The target is a UPF0033 domain-containing protein from Actinomycetota.

Target sequence: MTYQIDVTIDAKGQKCPMPVLLASRAARKLASGQILLVEATDGGSRTDIPSWAKDTGNELLERTSENGVYRYIIRKK

Starting nanobody, numbered sequentially along the chain: EVQLVESGGGLVQPGGSLRLSCAASGFSIGYNHMSWVRQAPGKGLEWIGRIAFYGYIHYNPSLKSLVTISRDNSKNTLYLQMNSLRAEDTATYYCAKSAHFAGSSLGLDGLAYWGQGTTVTVSS

Backbone model:
Amino acid sequence: MTYQIDVTIDAKGQKCPMPVLLASRAARKLASGQILLVEATDGGSRTDIPSWAKDTGNELLERTSENGVYRYIIRKK
Amino acid sequence: EVQLVESGGGLVQPGGSLRLSCAASGFSIGYNHMSWVRQAPGKGLEWIGRIAFYGYIHYNPSLKSLVTISRDNSKNTLYLQMNSLRAEDTATYYCAKSAHFAGSSLGLDGLAYWGQGTTVTVSS
């Protein structure tokens, strides 16, 4: 699937909890329905980002992994 | 060194209120999920609730109407406000930190660092 990304957060090379902390900060600035892409390399993000999305009502649209980079596409509720 | 020190316990009459504090050192509560847990005399541990580092709070459904969790990240301190206390709320109250930030678990799972507890007695 292809999404129109409104904000990209580059969290590659950053360790837990930085990917989800940056995602959380970015999402607070987004309007309902806007799309956030988070790129991370820390394995903790695989739990942190989905849990954060579920808790806050944001929708995790896509989660992929390629060449050690995890990509999360989230729609702000 | 991770340390958690609870305070604010004591004797309170039924219907009364108390606010408990948990002073944390050796880590930032703003980067961690933090929990409150209690243990009534002769009973097992009962999870009260968890505040996520991003501010979202999960409560034990059976206690949701009685408690409010809050924090002050600048003082590195966690709070538990308790209202309309009953004799059955008599317990030692603990704050606790996960061993790992990255947990979606609610309840007692993964709580590795505990304070010494503060005792609340609800009695006439």
């Amino acid at each position: 699937m292809t999404y129109q990304i409104d904000v990209t957060i580059d969290a590659k090379g950053q360790k837990c909890p930085m990917p989800v902390l940056l995602a959380s900060r970015a999402a607070r600035k987004l309007a309902s329905g806007q799309i956030l892409l988070v790129e991370a390399t820390d394995g903790g993000s695989r739990t942190d980002i989905p849990s954060w999305a579920k808790d806050t009502g944001n929708e995790l649209l896509e989660r992929t992994s390629e060449n050690g980079v995890y990509r999360y596409i989230i729609r702000k509720k | 060194e991770v340390q958690l020190v609870e305070s604010g316990g004591g004797l309170v009459q039924p219907g009364g209120s108390l606010r408990l504090s948990c002073a944390a050192s050796g880590f930032s509560i703003g980067y961690n999920h933090m929990s409150w847990v209690r243990q009534a005399p002769g009973k097992g541990l009962e999870w009260i609730g968890r505040i996520a580092f991003y501010g979202y709070i999960h409560y034990n459904p059976s206690l949701k109407s009685l408690v409010t969790i809050s924090r002050d990240n600048s003082k590195n301190t966690l709070y538990l406000q308790m209202n309309s206390l009953r004799a059955e709320d008599t317990a030692t109250y603990y704050c606790a930190k996960s061993a790992h930030f990255a947990g979606s678990s609610l309840g007692l799972d993964g709580l590795a660092y505990w304070g010494q507890g503060t005792t609340v007695t609800v009695s006439s």

All structures and binding outcomes here were predicted by computer rather than measured.

## Design 1: Y31F/Y54E/S104Q

Y31F/Y54E/S104Q changed one residue in each of the nanobody's binding loops, CDR1, CDR2 and CDR3. The starting design had no reliable pose, so the original contacts were unknown. Predicted affinity was lower. This variant could not be placed confidently either, leaving the loss unexplained.

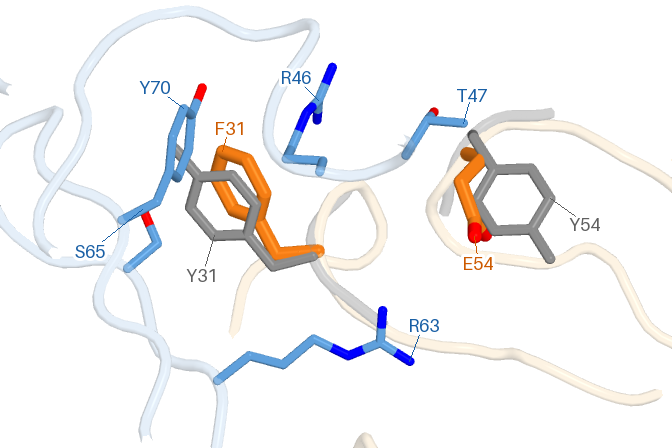
Y54E and Y31F near target Arg46, Thr47 and Tyr70, with the old binder overlaid on the new pose (old side chains gray, new orange, target residues blue). Throughout, dashed lines are the polar contacts of just the one model drawn; the discussion ignores those that don't recur across predictions.

## Design 2: F101H/S104Q

F101H/S104Q replaced two CDR3 residues, again with unknown contacts. The pair was predicted to be tolerated, without a gain, and the start remained the running best. His101 rested against target Cys16 and Pro17 and hydrogen-bonded to Asp48, while Gln104 met target Thr47.

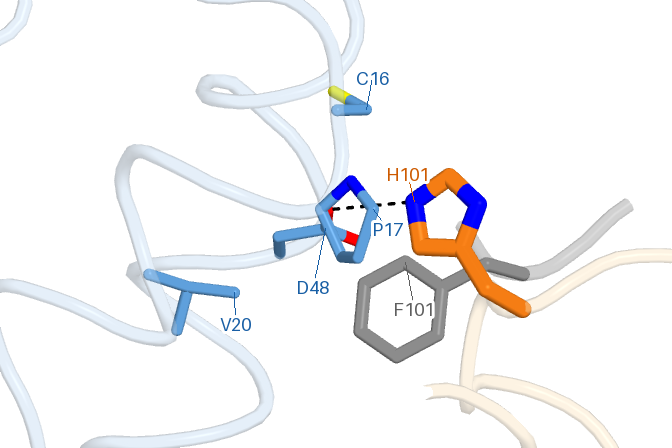
F101H beside target Cys16, Pro17, Val20 and Asp48.

## Design 3: F53R/Y54F/H58Y

In CDR2, whose contacts were also undefined, F53R/Y54F/H58Y added a charge, removed a hydroxyl and enlarged a ring. The design ranked worse and was dropped. No dependable pose emerged to suggest which replacement mattered.

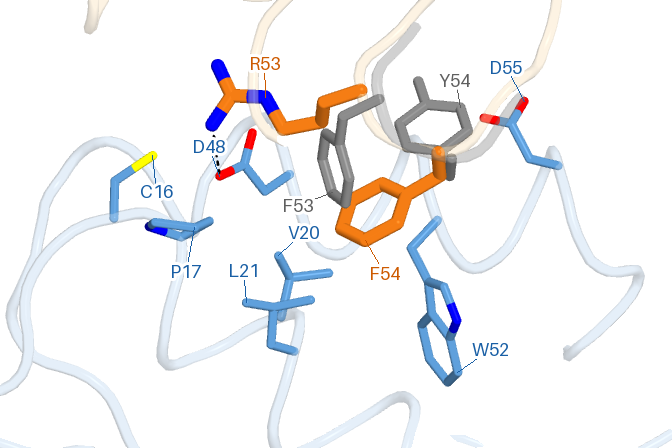
Y54F and F53R near target Val20, Trp52 and Asp55, with the old binder overlaid on the new pose.

## Design 4: F53S

F53S exchanged a bulky CDR2 ring, its partners unknown, for a small polar side chain. This was expected to enhance affinity and became the running best. Ser53 only grazed target Pro17, Val20 and Leu21, so the benefit probably came from removing bulk that had kept the loop from settling.

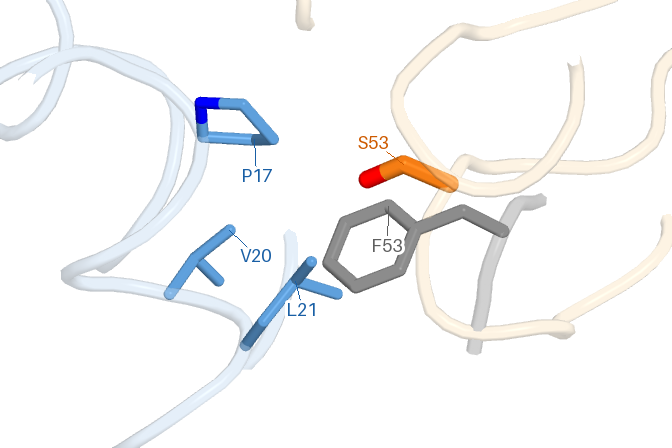
F53S beside target Pro17, Val20 and Leu21.

## Design 5: Y54T

Y54T replaced the neighboring tyrosine, which lay against target Val20, Trp52 and Asp55 and hydrogen-bonded to Asp55 and the Trp52 backbone. The predicted loss was large, and Tyr54 stayed. The variant had no reliable pose, plausibly because threonine was too short to supply either the ring's packing or its distant hydroxyl.

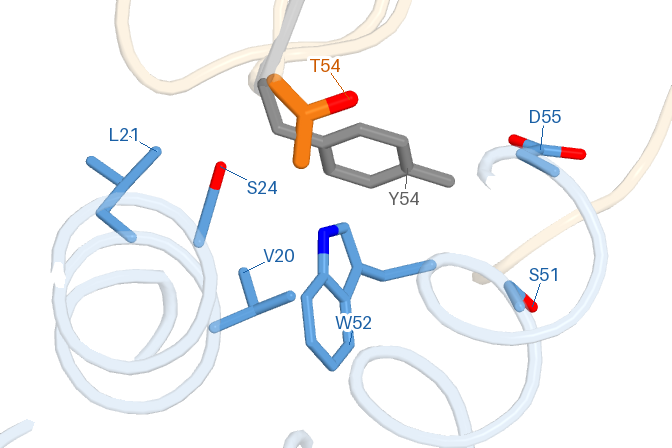
Y54T overlaid on the earlier pose, near target Val20, Trp52 and Asp55.

## Design 6: Y56F/F101P/S104P

Y56F/F101P/S104P removed a CDR2 hydroxyl and put two prolines into CDR3. Tyr56 had leaned on target Asp55, Phe101 had no consistent partner, and Ser104 had brushed target Thr47 and Ser51. The combination ranked better, and all three were carried forward.

Phe56 kept the Asp55 contact, Pro101 sat against target Cys16 and Pro17, and Pro104 skimmed Ser51. Binder Tyr31 and Ala102 also gained packing on target Met18 and Asp48, respectively. The prolines may have stiffened CDR3 in a useful shape, though no single replacement could be credited.

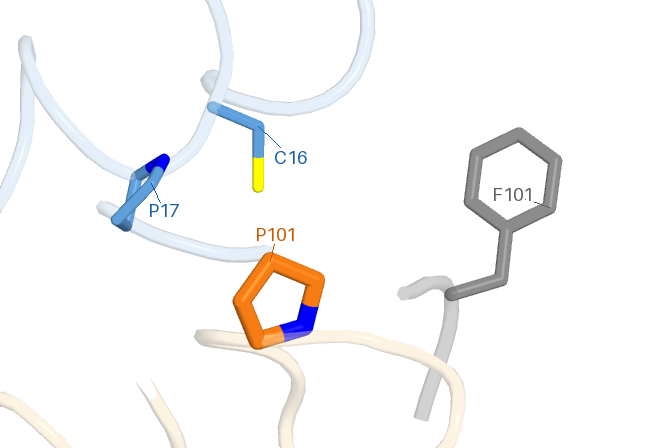
F101P beside target Cys16 and Pro17, with the old binder overlaid on the new pose.

## Design 7: A102R

A102R put a long, positive side chain where CDR3's alanine had nestled against target Pro17 and Asp48. Predicted affinity fell, so alanine stayed. Arg102 formed no salt bridge with Asp48 and merely brushed target Thr47. Binder Pro101 lost its Pro17 contact, although Tyr31 gained one. The space probably suited something smaller.

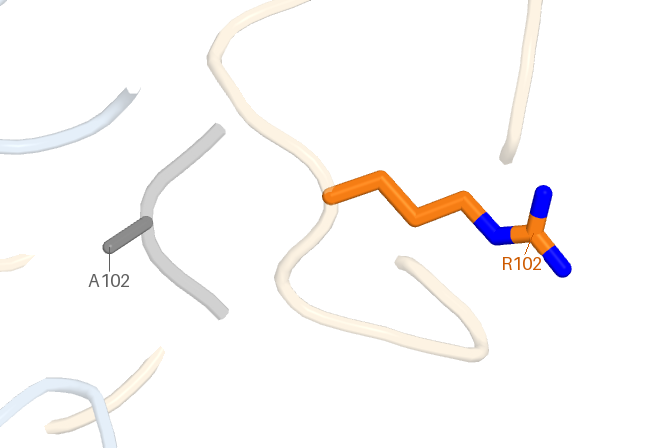
A102R with the old binder overlaid on the new pose and no target residue close enough to draw.

## Design 8: G103Y

G103Y added a ring to a CDR3 glycine that lightly touched target Asp48 and Ser51. It was predicted to be damaging and was not kept. Tyr103 found no steady partner, and the binder lost packing on target Met18 and Cys16, plus a hydrogen bond from its Tyr54 backbone to target Arg28. The loop may have needed glycine's small size or flexibility.

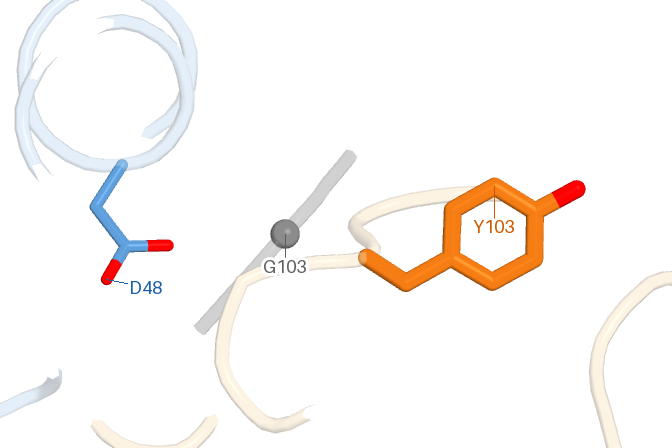
G103Y beside target Asp48.

## Design 9: R50G

R50G removed the CDR2 side chain that formed a salt bridge with target Asp55. The design ranked worse, leaving Arg50 in place. Gly50 made no lasting contact, and packing on target Pro17 shifted from binder Pro101 to Tyr31. Losing the charge pair was the likeliest cause.

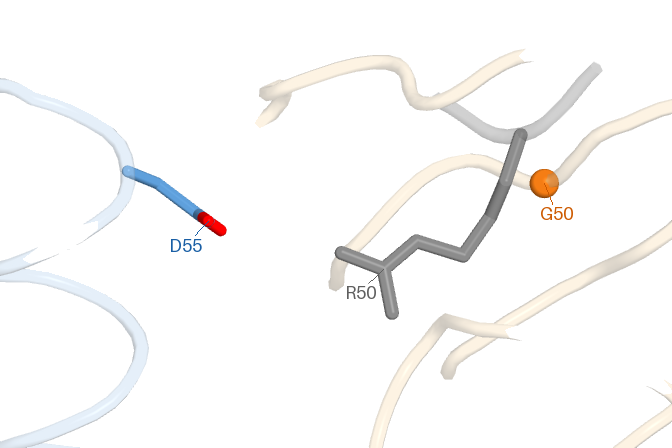
R50G beside target Asp55.

## Design 10: S53V/P104L

S53V/P104L changed two lightly engaged residues: Ser53 in CDR2, near target Pro17 and Leu21, and Pro104 in CDR3, near target Ser51. A predicted gain made this the running best. Val53 packed against Pro17 and Leu21, whereas Leu104 had no stable contact. Binder Tyr31 picked up Pro17, and Ala102 lost target Asp48. Valine's compact, nonpolar side chain seemed suited to its hydrophobic neighbors, but this design alone could not separate the replacements.

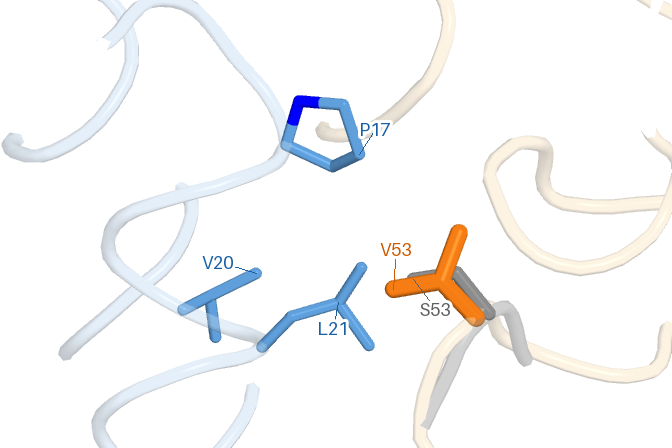
S53V beside target Pro17, Val20 and Leu21.

## Design 11: F56N

F56N swapped the CDR2 ring resting on target Asp55 for a small amide. This was expected to reduce affinity, and phenylalanine was retained. Asn56 only grazed target Asp55 and Thr56. Binder His58 lost its hydrogen bond to Asp55, while His100 gained one to target Asp48. The ring may have helped organize CDR2 around Asp55.

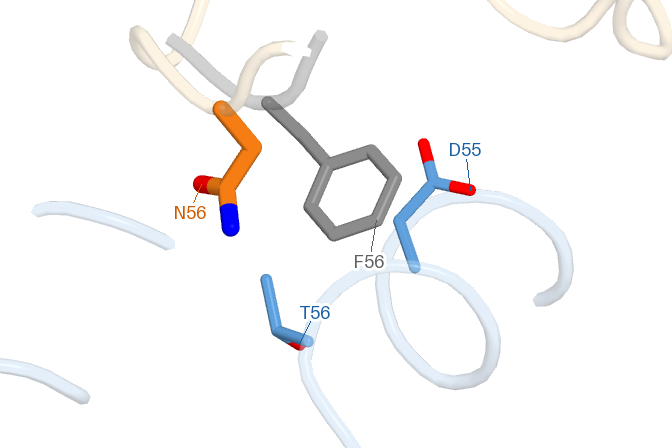
F56N beside target Asp55 and Thr56.

## Design 12: L104P

L104P returned proline to the CDR3 position where leucine lacked a steady partner. Predicted affinity was higher, giving a new running best. Pro104 packed against target Thr47, and binder Ala102 regained target Pro17 and Asp48, consistent with proline shaping the loop. This design differed from design 6 only by S53V, so it also supported valine over serine at position 53.

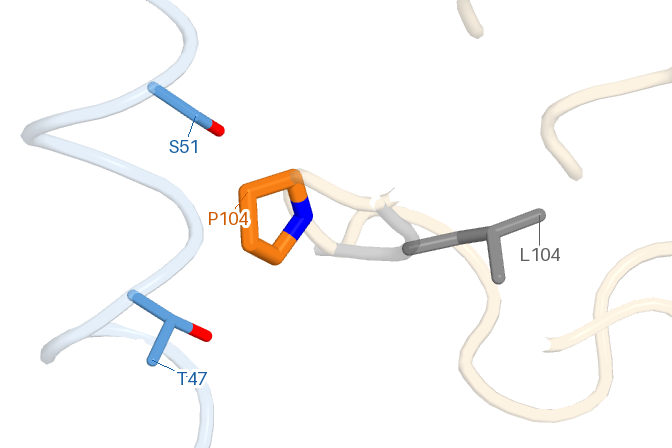
L104P beside target Thr47 and Ser51, with the old binder overlaid on the new pose.

## Design 13: Y31V/P101A

Y31V/P101A trimmed CDR1's Tyr31, which covered target Pro17, Met18 and Leu21, and CDR3's Pro101, which met target Cys16 and Pro17. The pair ranked worse and was discarded. Val31 reached only Pro17, and Ala101 made just glancing contacts. Binder Tyr54 also lost target Thr56, and Ala102 lost Pro17 and Asp48. Thinner hydrophobic packing was a plausible cause, with each replacement's share unknown.

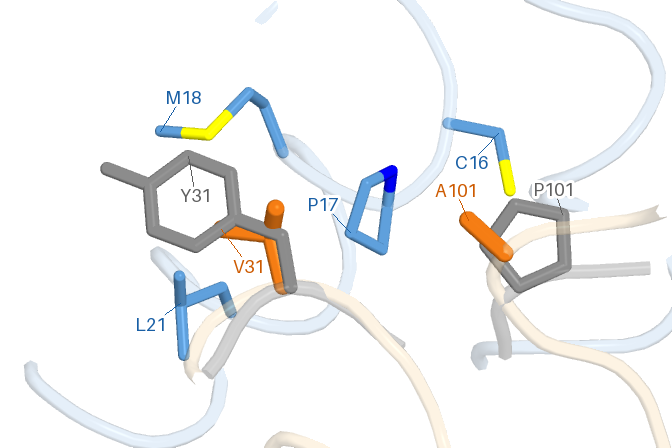
Y31V and P101A beside target Cys16, Pro17, Met18 and Leu21.

## Design 14: V53Y

V53Y placed an aromatic ring where CDR2's valine touched target Pro17 and Leu21. Predicted affinity was far lower, so valine stayed. Tyr53 kept both contacts and added target Val20, but the binder lost Arg50's salt bridge and His58's packing with target Asp55, along with Tyr54's contact with Thr56. Like the original phenylalanine, the ring probably kept CDR2 from seating properly.

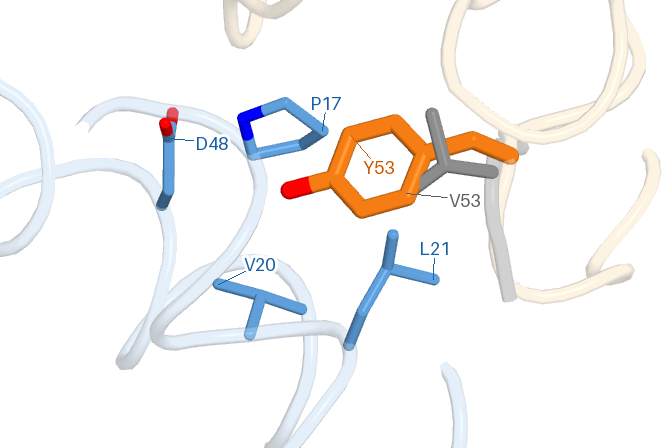
V53Y beside target Pro17, Val20, Leu21 and Asp48.

## Design 15: Y31L/R50K

Y31L/R50K replaced the CDR1 ring spanning target Pro17, Met18 and Leu21, and the CDR2 arginine paired with target Asp55. The result was a predicted loss, and neither was kept. Leu31 held only Pro17, and Lys50 made no steady contact despite its charge. Binder His58 lost its Asp55 packing, while His100 gained a hydrogen bond to target Asp48. Both new side chains may have lacked the necessary reach or shape, though their effects were not separated.

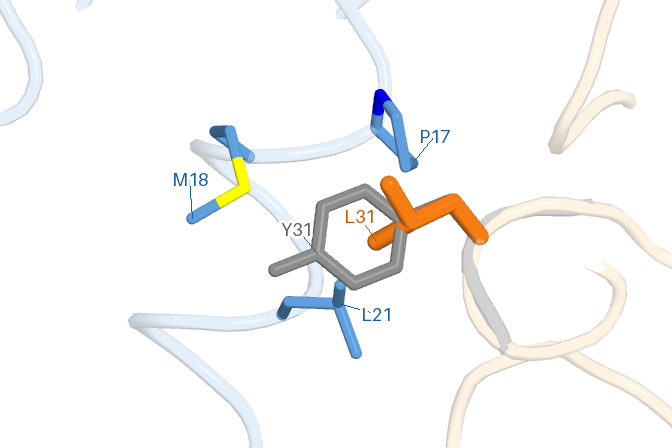
Y31L beside target Pro17, Met18 and Leu21.

## Design 16: Y54E

Y54E substituted an acid for the CDR2 tyrosine that contacted target Val20, Trp52, Asp55 and Thr56 and hydrogen-bonded to Asp55. It ranked far worse and was dropped. As with threonine, no trustworthy pose remained, suggesting that losing tyrosine was the shared problem. Repulsion from Asp55 may have added to it.

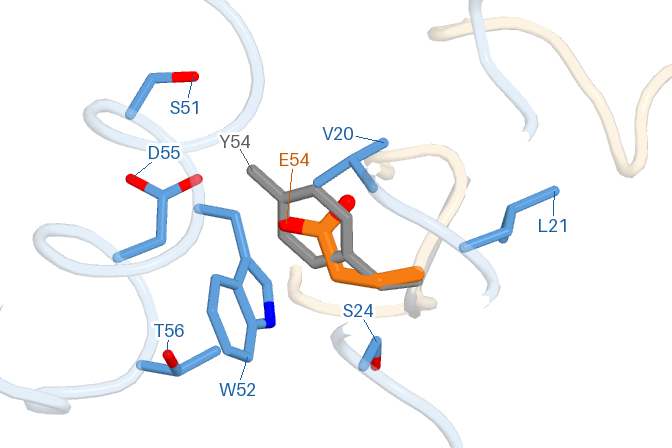
Y54E overlaid on the earlier pose, near target Val20, Trp52, Asp55 and Thr56.

## What the predictions favored

Design 12 was the best overall, ranking far better than the start and having a confidently predicted interface. It carried F53V/Y56F/F101P/S104P.

Its sequence: EVQLVESGGGLVQPGGSLRLSCAASGFSIGYNHMSWVRQAPGKGLEWIGRIAVYGFIHYNPSLKSLVTISRDNSKNTLYLQMNSLRAEDTATYYCAKSAHPAGPSLGLDGLAYWGQGTTVTVSS

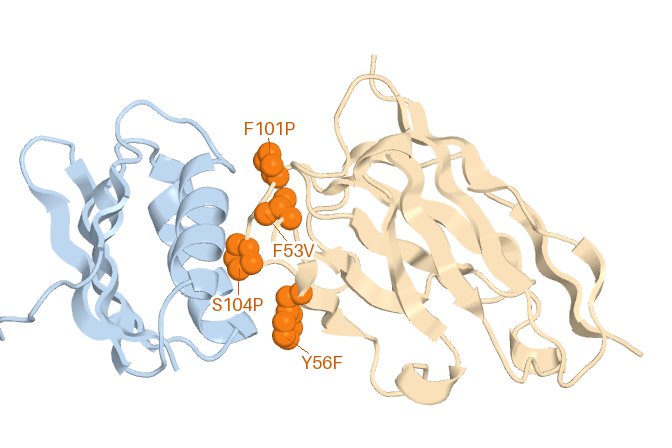
The whole final complex, with the target pale blue, the binder pale orange and side chains that differ from the start as orange spheres.

Around target Asp55, the predictions favored a cluster of CDR2 side chains: Arg50 for a salt bridge, Tyr54 for aromatic packing and a hydrogen bond, and a ring at position 56. Binder His58 added another hydrogen bond, though it was never varied alone.

The target's hydrophobic stretch from Cys16 to Leu21 was best covered by the binder's broad Tyr31, compact Val53 and Pro101, with His100 alongside. Near target Thr47 and Asp48, the preferred CDR3 residues were small or rigid: Ala102, Gly103 and Pro104.

The predictions argued against aromatic bulk at binder position 53, large side chains at 102 or 103, and removing Arg50 or the ring at 56. Threonine or glutamate at 54 was especially costly in the models.